The target was a transcriptional regulator of the XRE family from Flavobacterium, possibly a single domain of it.

Target sequence: MSSRINDNIKIIRELKNYTQEYMALRLGITQAGYSKIEKGSSTVSFEKLEEIAQVFEMDVRNIIKFDISLYLDPVFEKSTVPVEQGILVSRLYNDKIALLEKLLDKTNRELNLYKNKFGCL

Starting minibinder sequence: PSEKEIFKQEMLKVIKKMREKGLSMDEVREFVLANIRTMKDNIDQKLFDFDFSRLSEENLQSLSDEDLLDLYGEVSVVYEKNQALEALKNQ

A model of the two together, with the target as the first chain:
């Protein structure tokens, strides 16, 4: 609820596994200029937010509303760290997991073909 | 027009654009709130004669759209003064 858009941008970039350099390149600005956006040393214009949304391939409204409360973590730390993640974050993580699973399946198939070809069984 | 009104009018132009692109007034309100929060975090509060308790989440959530826009203009003036002072210190 009390998140800044600057924080939302940083979290989403990290979830997408994009570097600050990649964001700066896509936005046509310097990495130093992009870093200032994420640090929250200045506000983000709506036009810049639209450009960032295009790089993230997300609706700008989801960046603005990126403030979904967390699922409880009752067992571990009783952490008070605000969960500025939400349903969108869960979807981003699930998409990443699905991609990694496909990559793992491909790698395992290639390994098995290698084992069969060279008699490692 | 005053500095406050300049910032309010610029934000009104942004709001119009956001509405034309289909954002709800709730989404517009969240965008304005997020900007106020960023400005609040970047003001050295002890340097300014401004009542920063007005920027509490409790107060921000209670304001009408009109009062929130007015507060946005007021905070923007303080923020720009703070940024000018920071620029001078970095000379």
């Amino acid at each position: 609820m009390s998140s800044r858009i600057n924080d939302n941008i940083k979290i989403i970039r990290e979830l997408k596994n994009y570097t600050q350099e990649y964001m700066a390149l896509r936005l046509g600005i310097t990495q130093a200029g992009y870093s200032k956006i994420e640090k929250g040393s200045s506000t983000v214009s709506f036009e810049k937010l639209e450009e960032i949304a295009q790089v993230f391939e997300m609706d700008v409204r989801n960046i603005i509303k990126f403030d979904i409360s967390l699922y409880l973590d009752p067992v571990f730390e009783k952490s008070t760290v605000p969960v500025e993640q939400g349903i969108l974050v869960s979807r981003l993580y699930n998409d990443k997991i699905a991609l990694l699973e496909k990559l793992l399946d491909k790698t395992n198939r290639e390994l098995n073909l290698y084992k069969n070809k060279f008699g490692c069984l | 027009p005053s500095e406050k009104e300049i910032f309010k009018q610029e934000m009104l132009k942004v709001i119009k654009k956001m509405r034309e692109k289909g954002l709800s007034m709730d989404e517009v309100r969240e965008f304005v709130l997020a900007n106020i929060r960023t400005m609040k975090d970047n003001i050295d509060q002890k340097l300014f004669d401004f009542d920063f308790s007005r920027l509490s989440e409790e107060n921000l959530q209670s304001l009408s759209d009109e009062d929130l826009l007015d507060l946005y203009g007021e905070v923007s003036v303080v923020y720009e003064k703070n940024q000018a002072l920071e620029a001078l210190k970095n000379q």

Every structure and binding effect described here was computed, and none was measured.

## Step 1: Glu57 to Pro

Changing Glu57 to Pro, in the binder's third helix, made no appreciable difference to predicted binding. The glutamate had only grazed target Ser2, and the proline lay against Met1 instead. Binder Arg37 exchanged its contacts for a hydrogen bond to the Ser2 backbone, and binder Glu30 also bonded to Ser2. These rearrangements at the target's N-terminus apparently balanced out, and the starting design remained the reference.

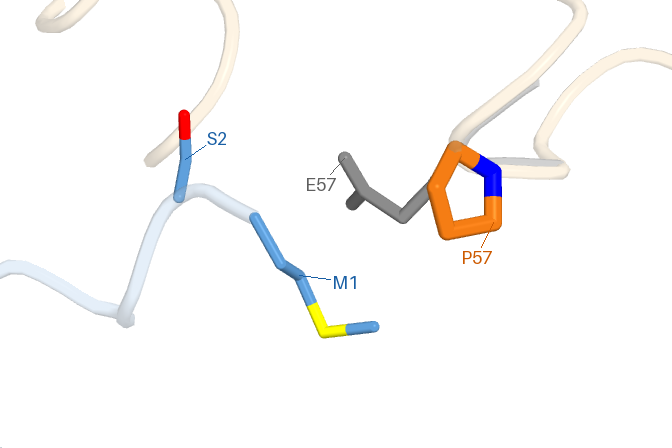
Glu57 to Pro beside target Met1 and Ser2, with the old side chain in gray, the new one in orange and target residues in blue. The close-ups each come from a single predicted structure, whose polar contacts are dashed; only those that persist from model to model count as bonds in the text.

## Step 2: Met18 to Tyr and Leu23 to Glu

Together, Met18 to Tyr and Leu23 to Glu were predicted to weaken binding greatly. Met18, in the first helix, and Leu23, in the following loop, had both rested against target Phe46, with Leu23 also touching Arg61. The variant could not be placed reliably on the target. A bulkier ring or a charge beside Phe46 might have spoiled the nonpolar fit, but their effects could not be separated. Neither was kept.

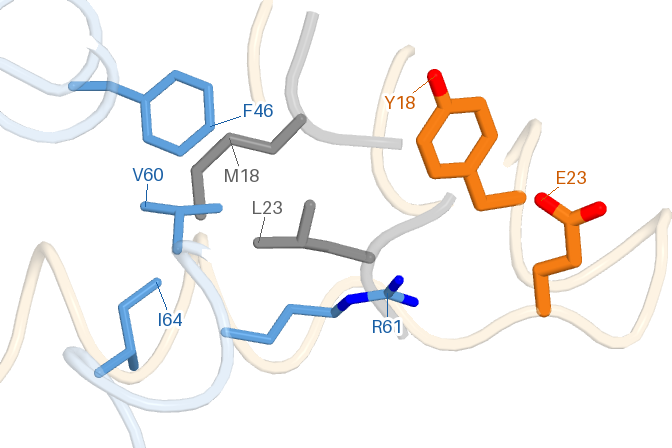
Met18 to Tyr and Leu23 to Glu, laid onto the earlier design's pose, with target Phe46, Val60, Arg61 and Ile64.

## Step 3: Leu23 to Met and Asn42 to Val

The variant carrying Leu23 to Met and Asn42 to Val was inferior by the score. Methionine preserved the contacts with target Phe46 and Arg61. Valine, in the second helix, still touched target Ser41 but could not reproduce the asparagine's hydrogen bond to the Gly40 backbone. Binder Arg37 also lost its bond to the target's Ser3 backbone. The missing bonds were a plausible cause, although the methionine could not be excluded, and both substitutions were dropped.

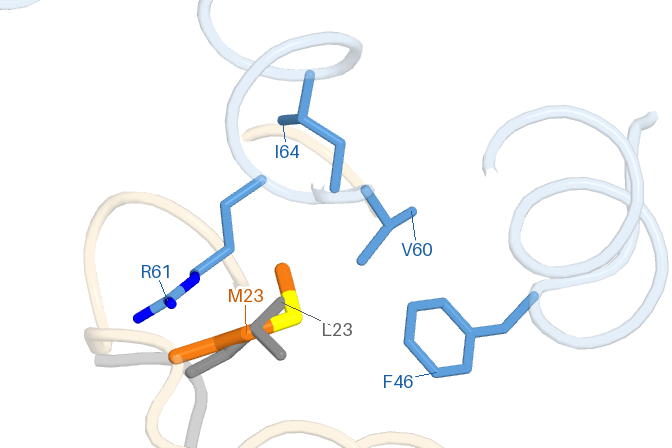
Leu23 to Met among target Phe46, Val60, Arg61 and Ile64.

## Step 4: Asn35 to Glu and Asn42 to Asp

Combining Asn35 to Glu with Asn42 to Asp was computed to be strongly unfavorable. Both asparagines had faced one target loop, Asn35 at Thr43 and Asn42 at Gly40 and Ser41. No trustworthy arrangement of the complex emerged. Unlike an amide, a carboxylate cannot donate a hydrogen bond, so the acids may have suited the loop's backbone carbonyls poorly. Either could have been responsible, and the reference stayed unchanged.

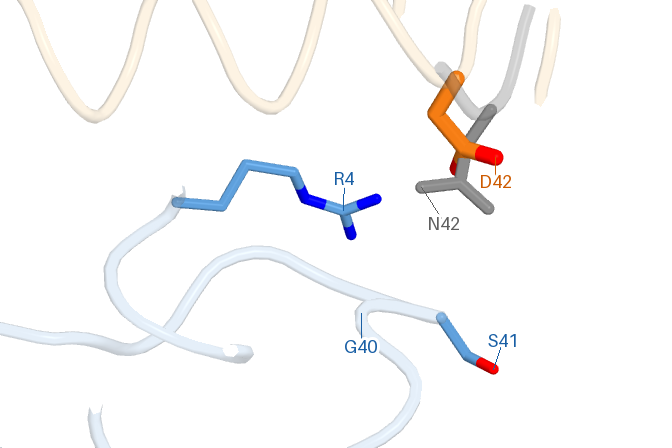
Asn42 to Asp near target Arg4, Gly40 and Ser41.

## Step 5: Glu27 to Asp

Shortening Glu27 to Asp, in the second helix, was predicted to strengthen binding. Aspartate retained the salt bridge to target Lys65 and the contact with Arg61, while giving up close packing with the lysine. Its neighbors gained: binder Asp26 formed a salt bridge with Lys65, Glu30 settled against the same lysine, and Leu23 reached target Val60. The shorter acid may have let these surfaces sit closer together. This variant became the reference.

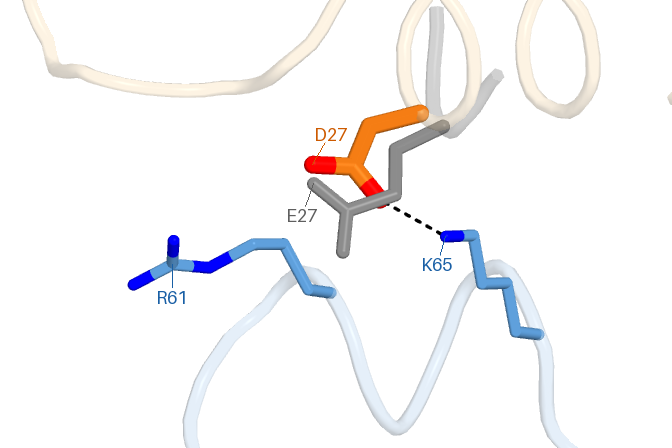
Glu27 to Asp with target Arg61 and Lys65.

## Step 6: Glu30 to Ile

By the score, Glu30 to Ile was about level with the reference. The glutamate, one helical turn beyond Asp27, had touched target Lys65, and isoleucine added a nonpolar contact with Ile64. However, binder Asp26 lost its salt bridge to Lys65, which perhaps canceled the benefit. The substitution was not adopted at this step.

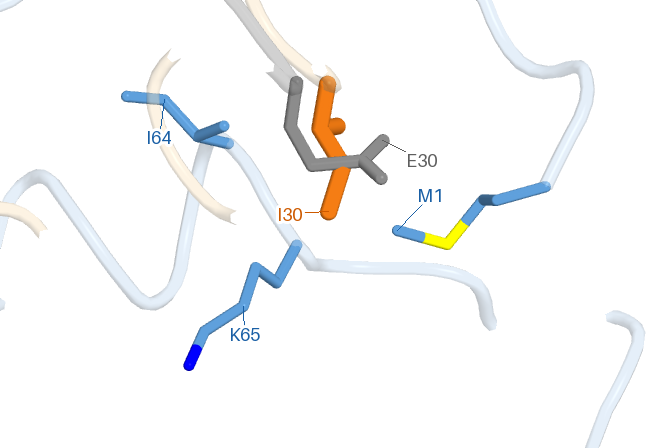
Glu30 to Ile with target Met1, Ile64 and Lys65.

## Step 7: Met39 to Leu

Replacing Met39 with Leu was computed to be favorable. In the reference, this second-helix methionine made only glancing contact with target Thr43, whereas leucine sat firmly against it. No other contacts changed, suggesting that the branched, less flexible side chain fitted the threonine better. Leu39 joined Asp27 in the new reference.

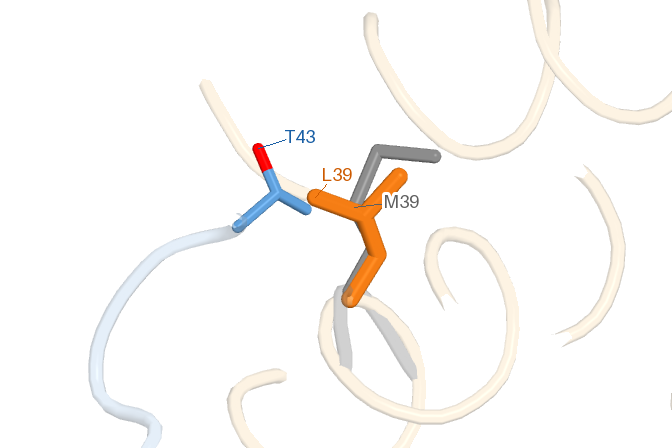
Met39 to Leu beside target Thr43.

## Step 8: Glu30 to Ile alongside Leu39

Glu30 to Ile, now made with Leu39 present, left predicted binding essentially unchanged. As before, isoleucine touched target Ile64 as well as Lys65, and the salt bridge from binder Asp26 disappeared. A new contact between binder Arg37 and target Arg4 brought no evident advantage. The reference retained Glu30.

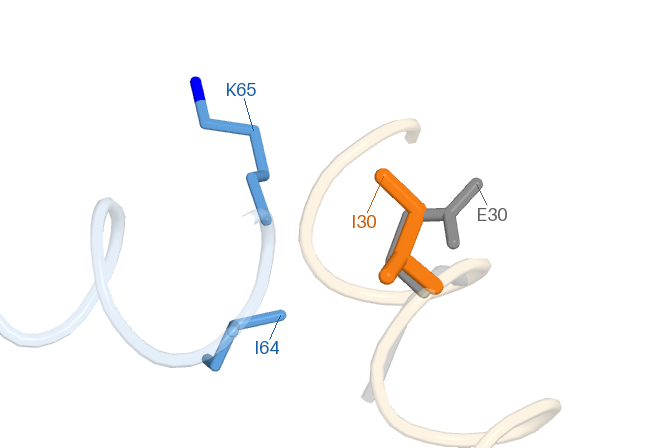
Glu30 to Ile with target Ile64 and Lys65.

## Step 9: Glu30 to Ile and Asn35 to Gln

Pairing Glu30 to Ile with Asn35 to Gln gave a design that was superior by the score. Isoleucine made the same trade as before. Glutamine, one methylene longer than asparagine, kept the contact with target Thr43 and added a hydrogen bond to the Val44 backbone. Since Ile30 alone had been neutral on this reference, the gain probably came from the glutamine's reach, though it might have needed Ile30 as well. Both substitutions were carried forward.

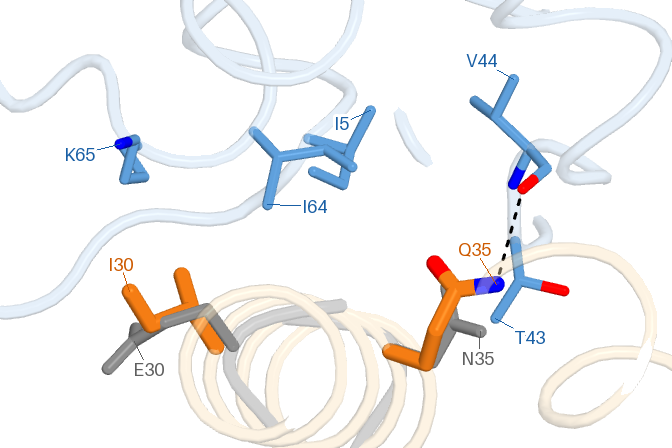
Asn35 to Gln and Glu30 to Ile with target Ile5, Thr43, Val44, Ile64 and Lys65.

## Step 10: Asn42 to Pro

Asn42 to Pro was predicted to weaken binding severely. The hydrogen bond to target Gly40 and the contact with Ser41 both vanished, and proline found no lasting partner. Farther away, binder Leu23 lost target Val60 and binder Phe31 lost target Ile5. Besides lacking the amide side chain, proline may have distorted the second helix. Asn42 was retained.

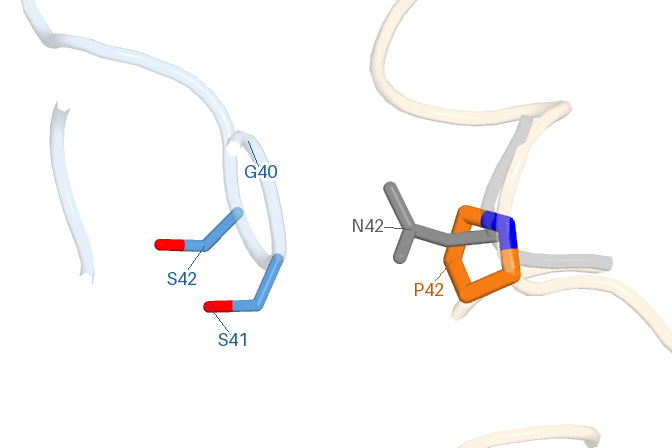
Asn42 to Pro beside target Gly40, Ser41 and Ser42.

## Step 11: Arg37 to Glu

The charge reversal Arg37 to Glu was computed to be roughly neutral. Arginine had touched target Ser2 and hydrogen-bonded to the Ser3 backbone. Glutamate instead lay against target Arg4, without forming a salt bridge, while binder Glu57 shifted from Ser2 to Met1. The target's N-terminal segment seemed to accept either arrangement, and the reference stood.

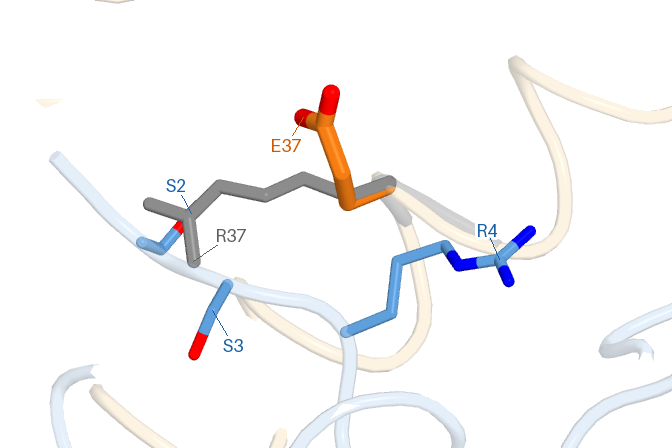
Arg37 to Glu with target Ser2, Ser3 and Arg4.

## Step 12: Asn42 to Lys

With Asn42 changed to Lys, the design was far inferior by the score. Lysine still touched target Ser41 but made no hydrogen bond to Gly40, and binder Ala34, Arg37 and Thr38 lost contacts with target Arg4, Ser3 and Ser42, respectively. Lysine can donate hydrogen bonds, so the site appeared to need the length and shape of asparagine too. The substitution was discarded.

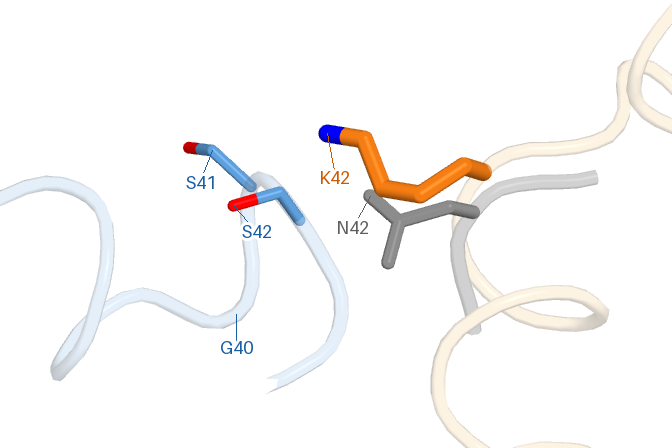
Asn42 to Lys beside target Gly40, Ser41 and Ser42.

## Step 13: Leu39 to Phe

Enlarging Leu39 to Phe was computed to be unfavorable. The ring still met target Thr43, but binder Leu23 parted from target Val60, and binder Phe31 from target Ile5. The extra bulk may have nudged the binder away from these nonpolar partners. Leucine, which had also outperformed methionine, stayed in place.

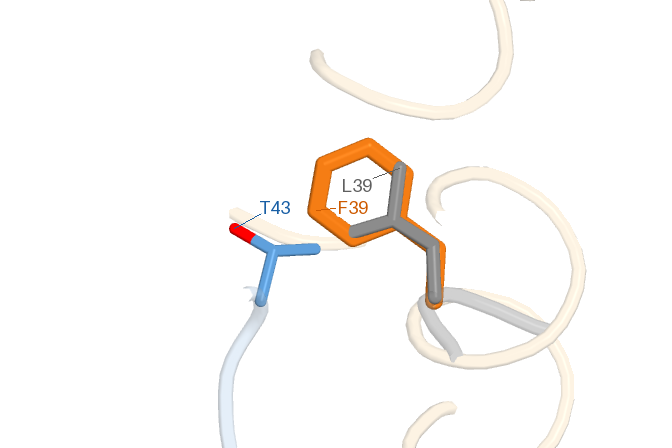
Leu39 to Phe beside target Thr43.

## Step 14: Thr38 to Val

Thr38 to Val was predicted to weaken binding. Threonine had hydrogen-bonded to target Asn6 while nestling against Gly40, Ser42 and Thr43. Valine held on to Ser42 and Thr43 and touched Arg4, but lost Asn6 and Gly40, and binder Ala34 no longer reached Arg4. Because valine is nearly the same shape with a methyl in place of the hydroxyl, the lost hydrogen bond was the likeliest explanation. Thr38 was kept.

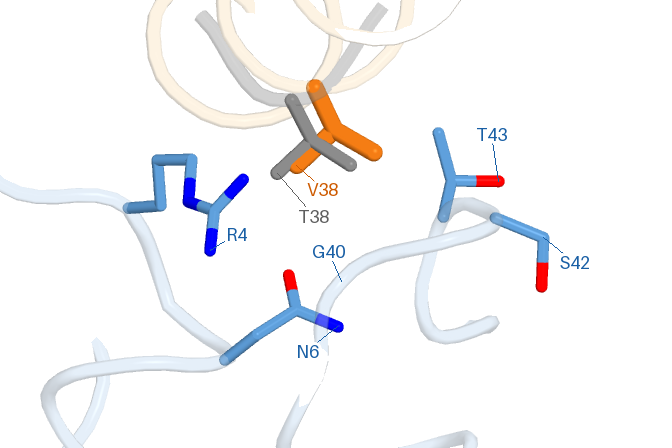
Thr38 to Val among target Arg4, Asn6, Gly40, Ser42 and Thr43.

## Step 15: Arg37 to Ser

Trimming Arg37 to Ser had little effect on predicted binding. Serine only brushed target Ser2 and Arg4, the bond to the Ser3 backbone was gone, and binder Glu57 lost its hold on Ser2. That so much could be removed without a clear penalty suggested that these contacts contributed little. The reference kept Arg37.

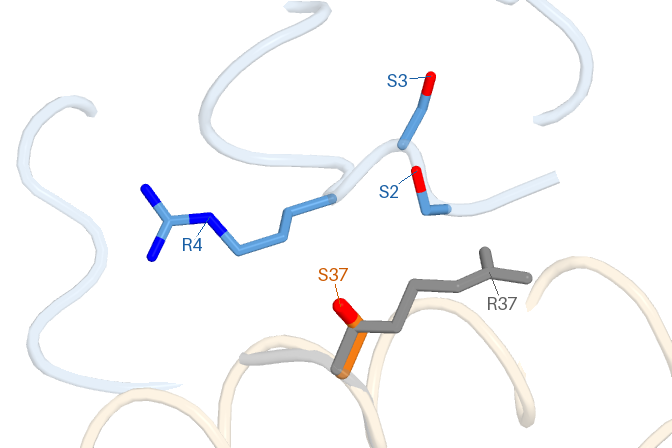
Arg37 to Ser with target Ser2, Ser3 and Arg4.

## Step 16: Ala34 to Leu and Asp41 to Thr

Ala34 to Leu together with Asp41 to Thr proved inferior by the score. Leucine kept the alanine's contacts with target Arg4 and Ile5 and added Ile64, but binder Phe31 lost Ile5. Threonine touched Arg4 and hydrogen-bonded to it, replacing the aspartate's salt bridge. Crowding by the leucine, loss of the charge pair, or both could have explained the result. Neither substitution was kept.

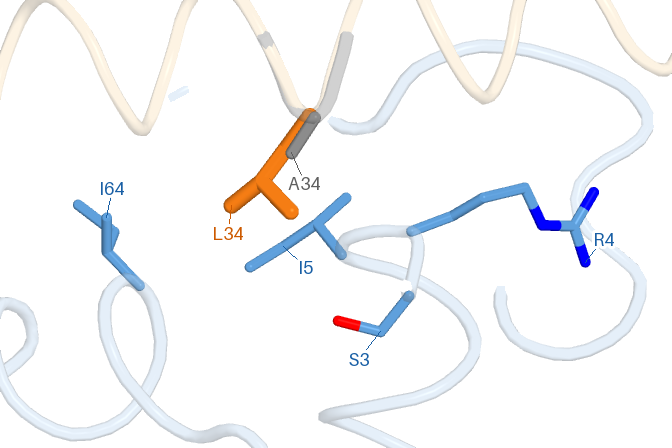
Ala34 to Leu with target Ser3, Arg4, Ile5 and Ile64.

## The resulting design and the target's preferences

The best design was the reference established in step 9, carrying Glu27 to Asp, Glu30 to Ile, Asn35 to Gln and Met39 to Leu. Its interface was modelled with confidence, and it was predicted to bind much more strongly than the starting design.

Final sequence: PSEKEIFKQEMLKVIKKMREKGLSMDDVRIFVLAQIRTLKDNIDQKLFDFDFSRLSEENLQSLSDEDLLDLYGEVSVVYEKNQALEALKNQ

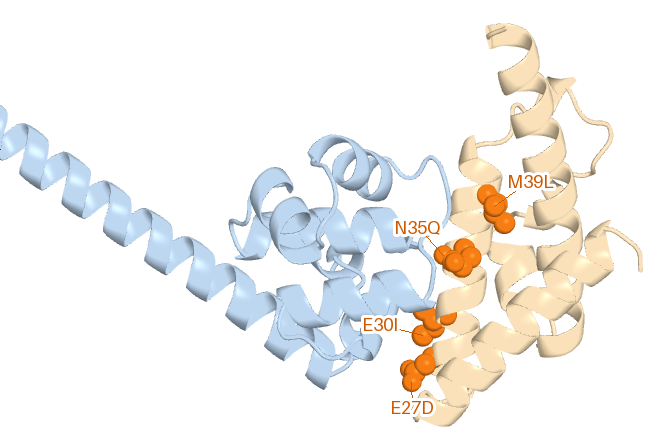
The whole final complex, with the target in pale blue, the binder in pale orange and the side chains that differ from the start as orange spheres.

The predictions favored nonpolar side chains over the target's patch of Ile5, Phe46, Leu49, Val60 and Ile64, covered by binder Met18, Leu23, Phe31 and Ala34. Ile30 extended this cover but was neutral alone. Complementary charges bordered the patch: binder Lys17 and Lys21 paired with target Glu50, Asp41 with target Arg4, and Asp27, preferred to glutamate, with target Lys65.

Along the target loop from Gly40 to Val44, the predictions favored uncharged side chains of the right length. Binder Asn42 and Gln35 bonded to its backbone, as did Tyr79, which was never varied. Thr38 supplied a hydroxyl for nearby target Asn6, and Leu39 fitted Thr43. Binder positions 37 and 57, facing the target's N-terminus, tolerated the substitutions tried.

The clearest changes to avoid were replacing Asn42, removing the Thr38 hydroxyl and enlarging Leu39 to Phe. Added bulk at binder positions 18 and 34, acids at 23 and 35, and loss of the charge at 41 were also suspect, although each was tested only alongside another substitution.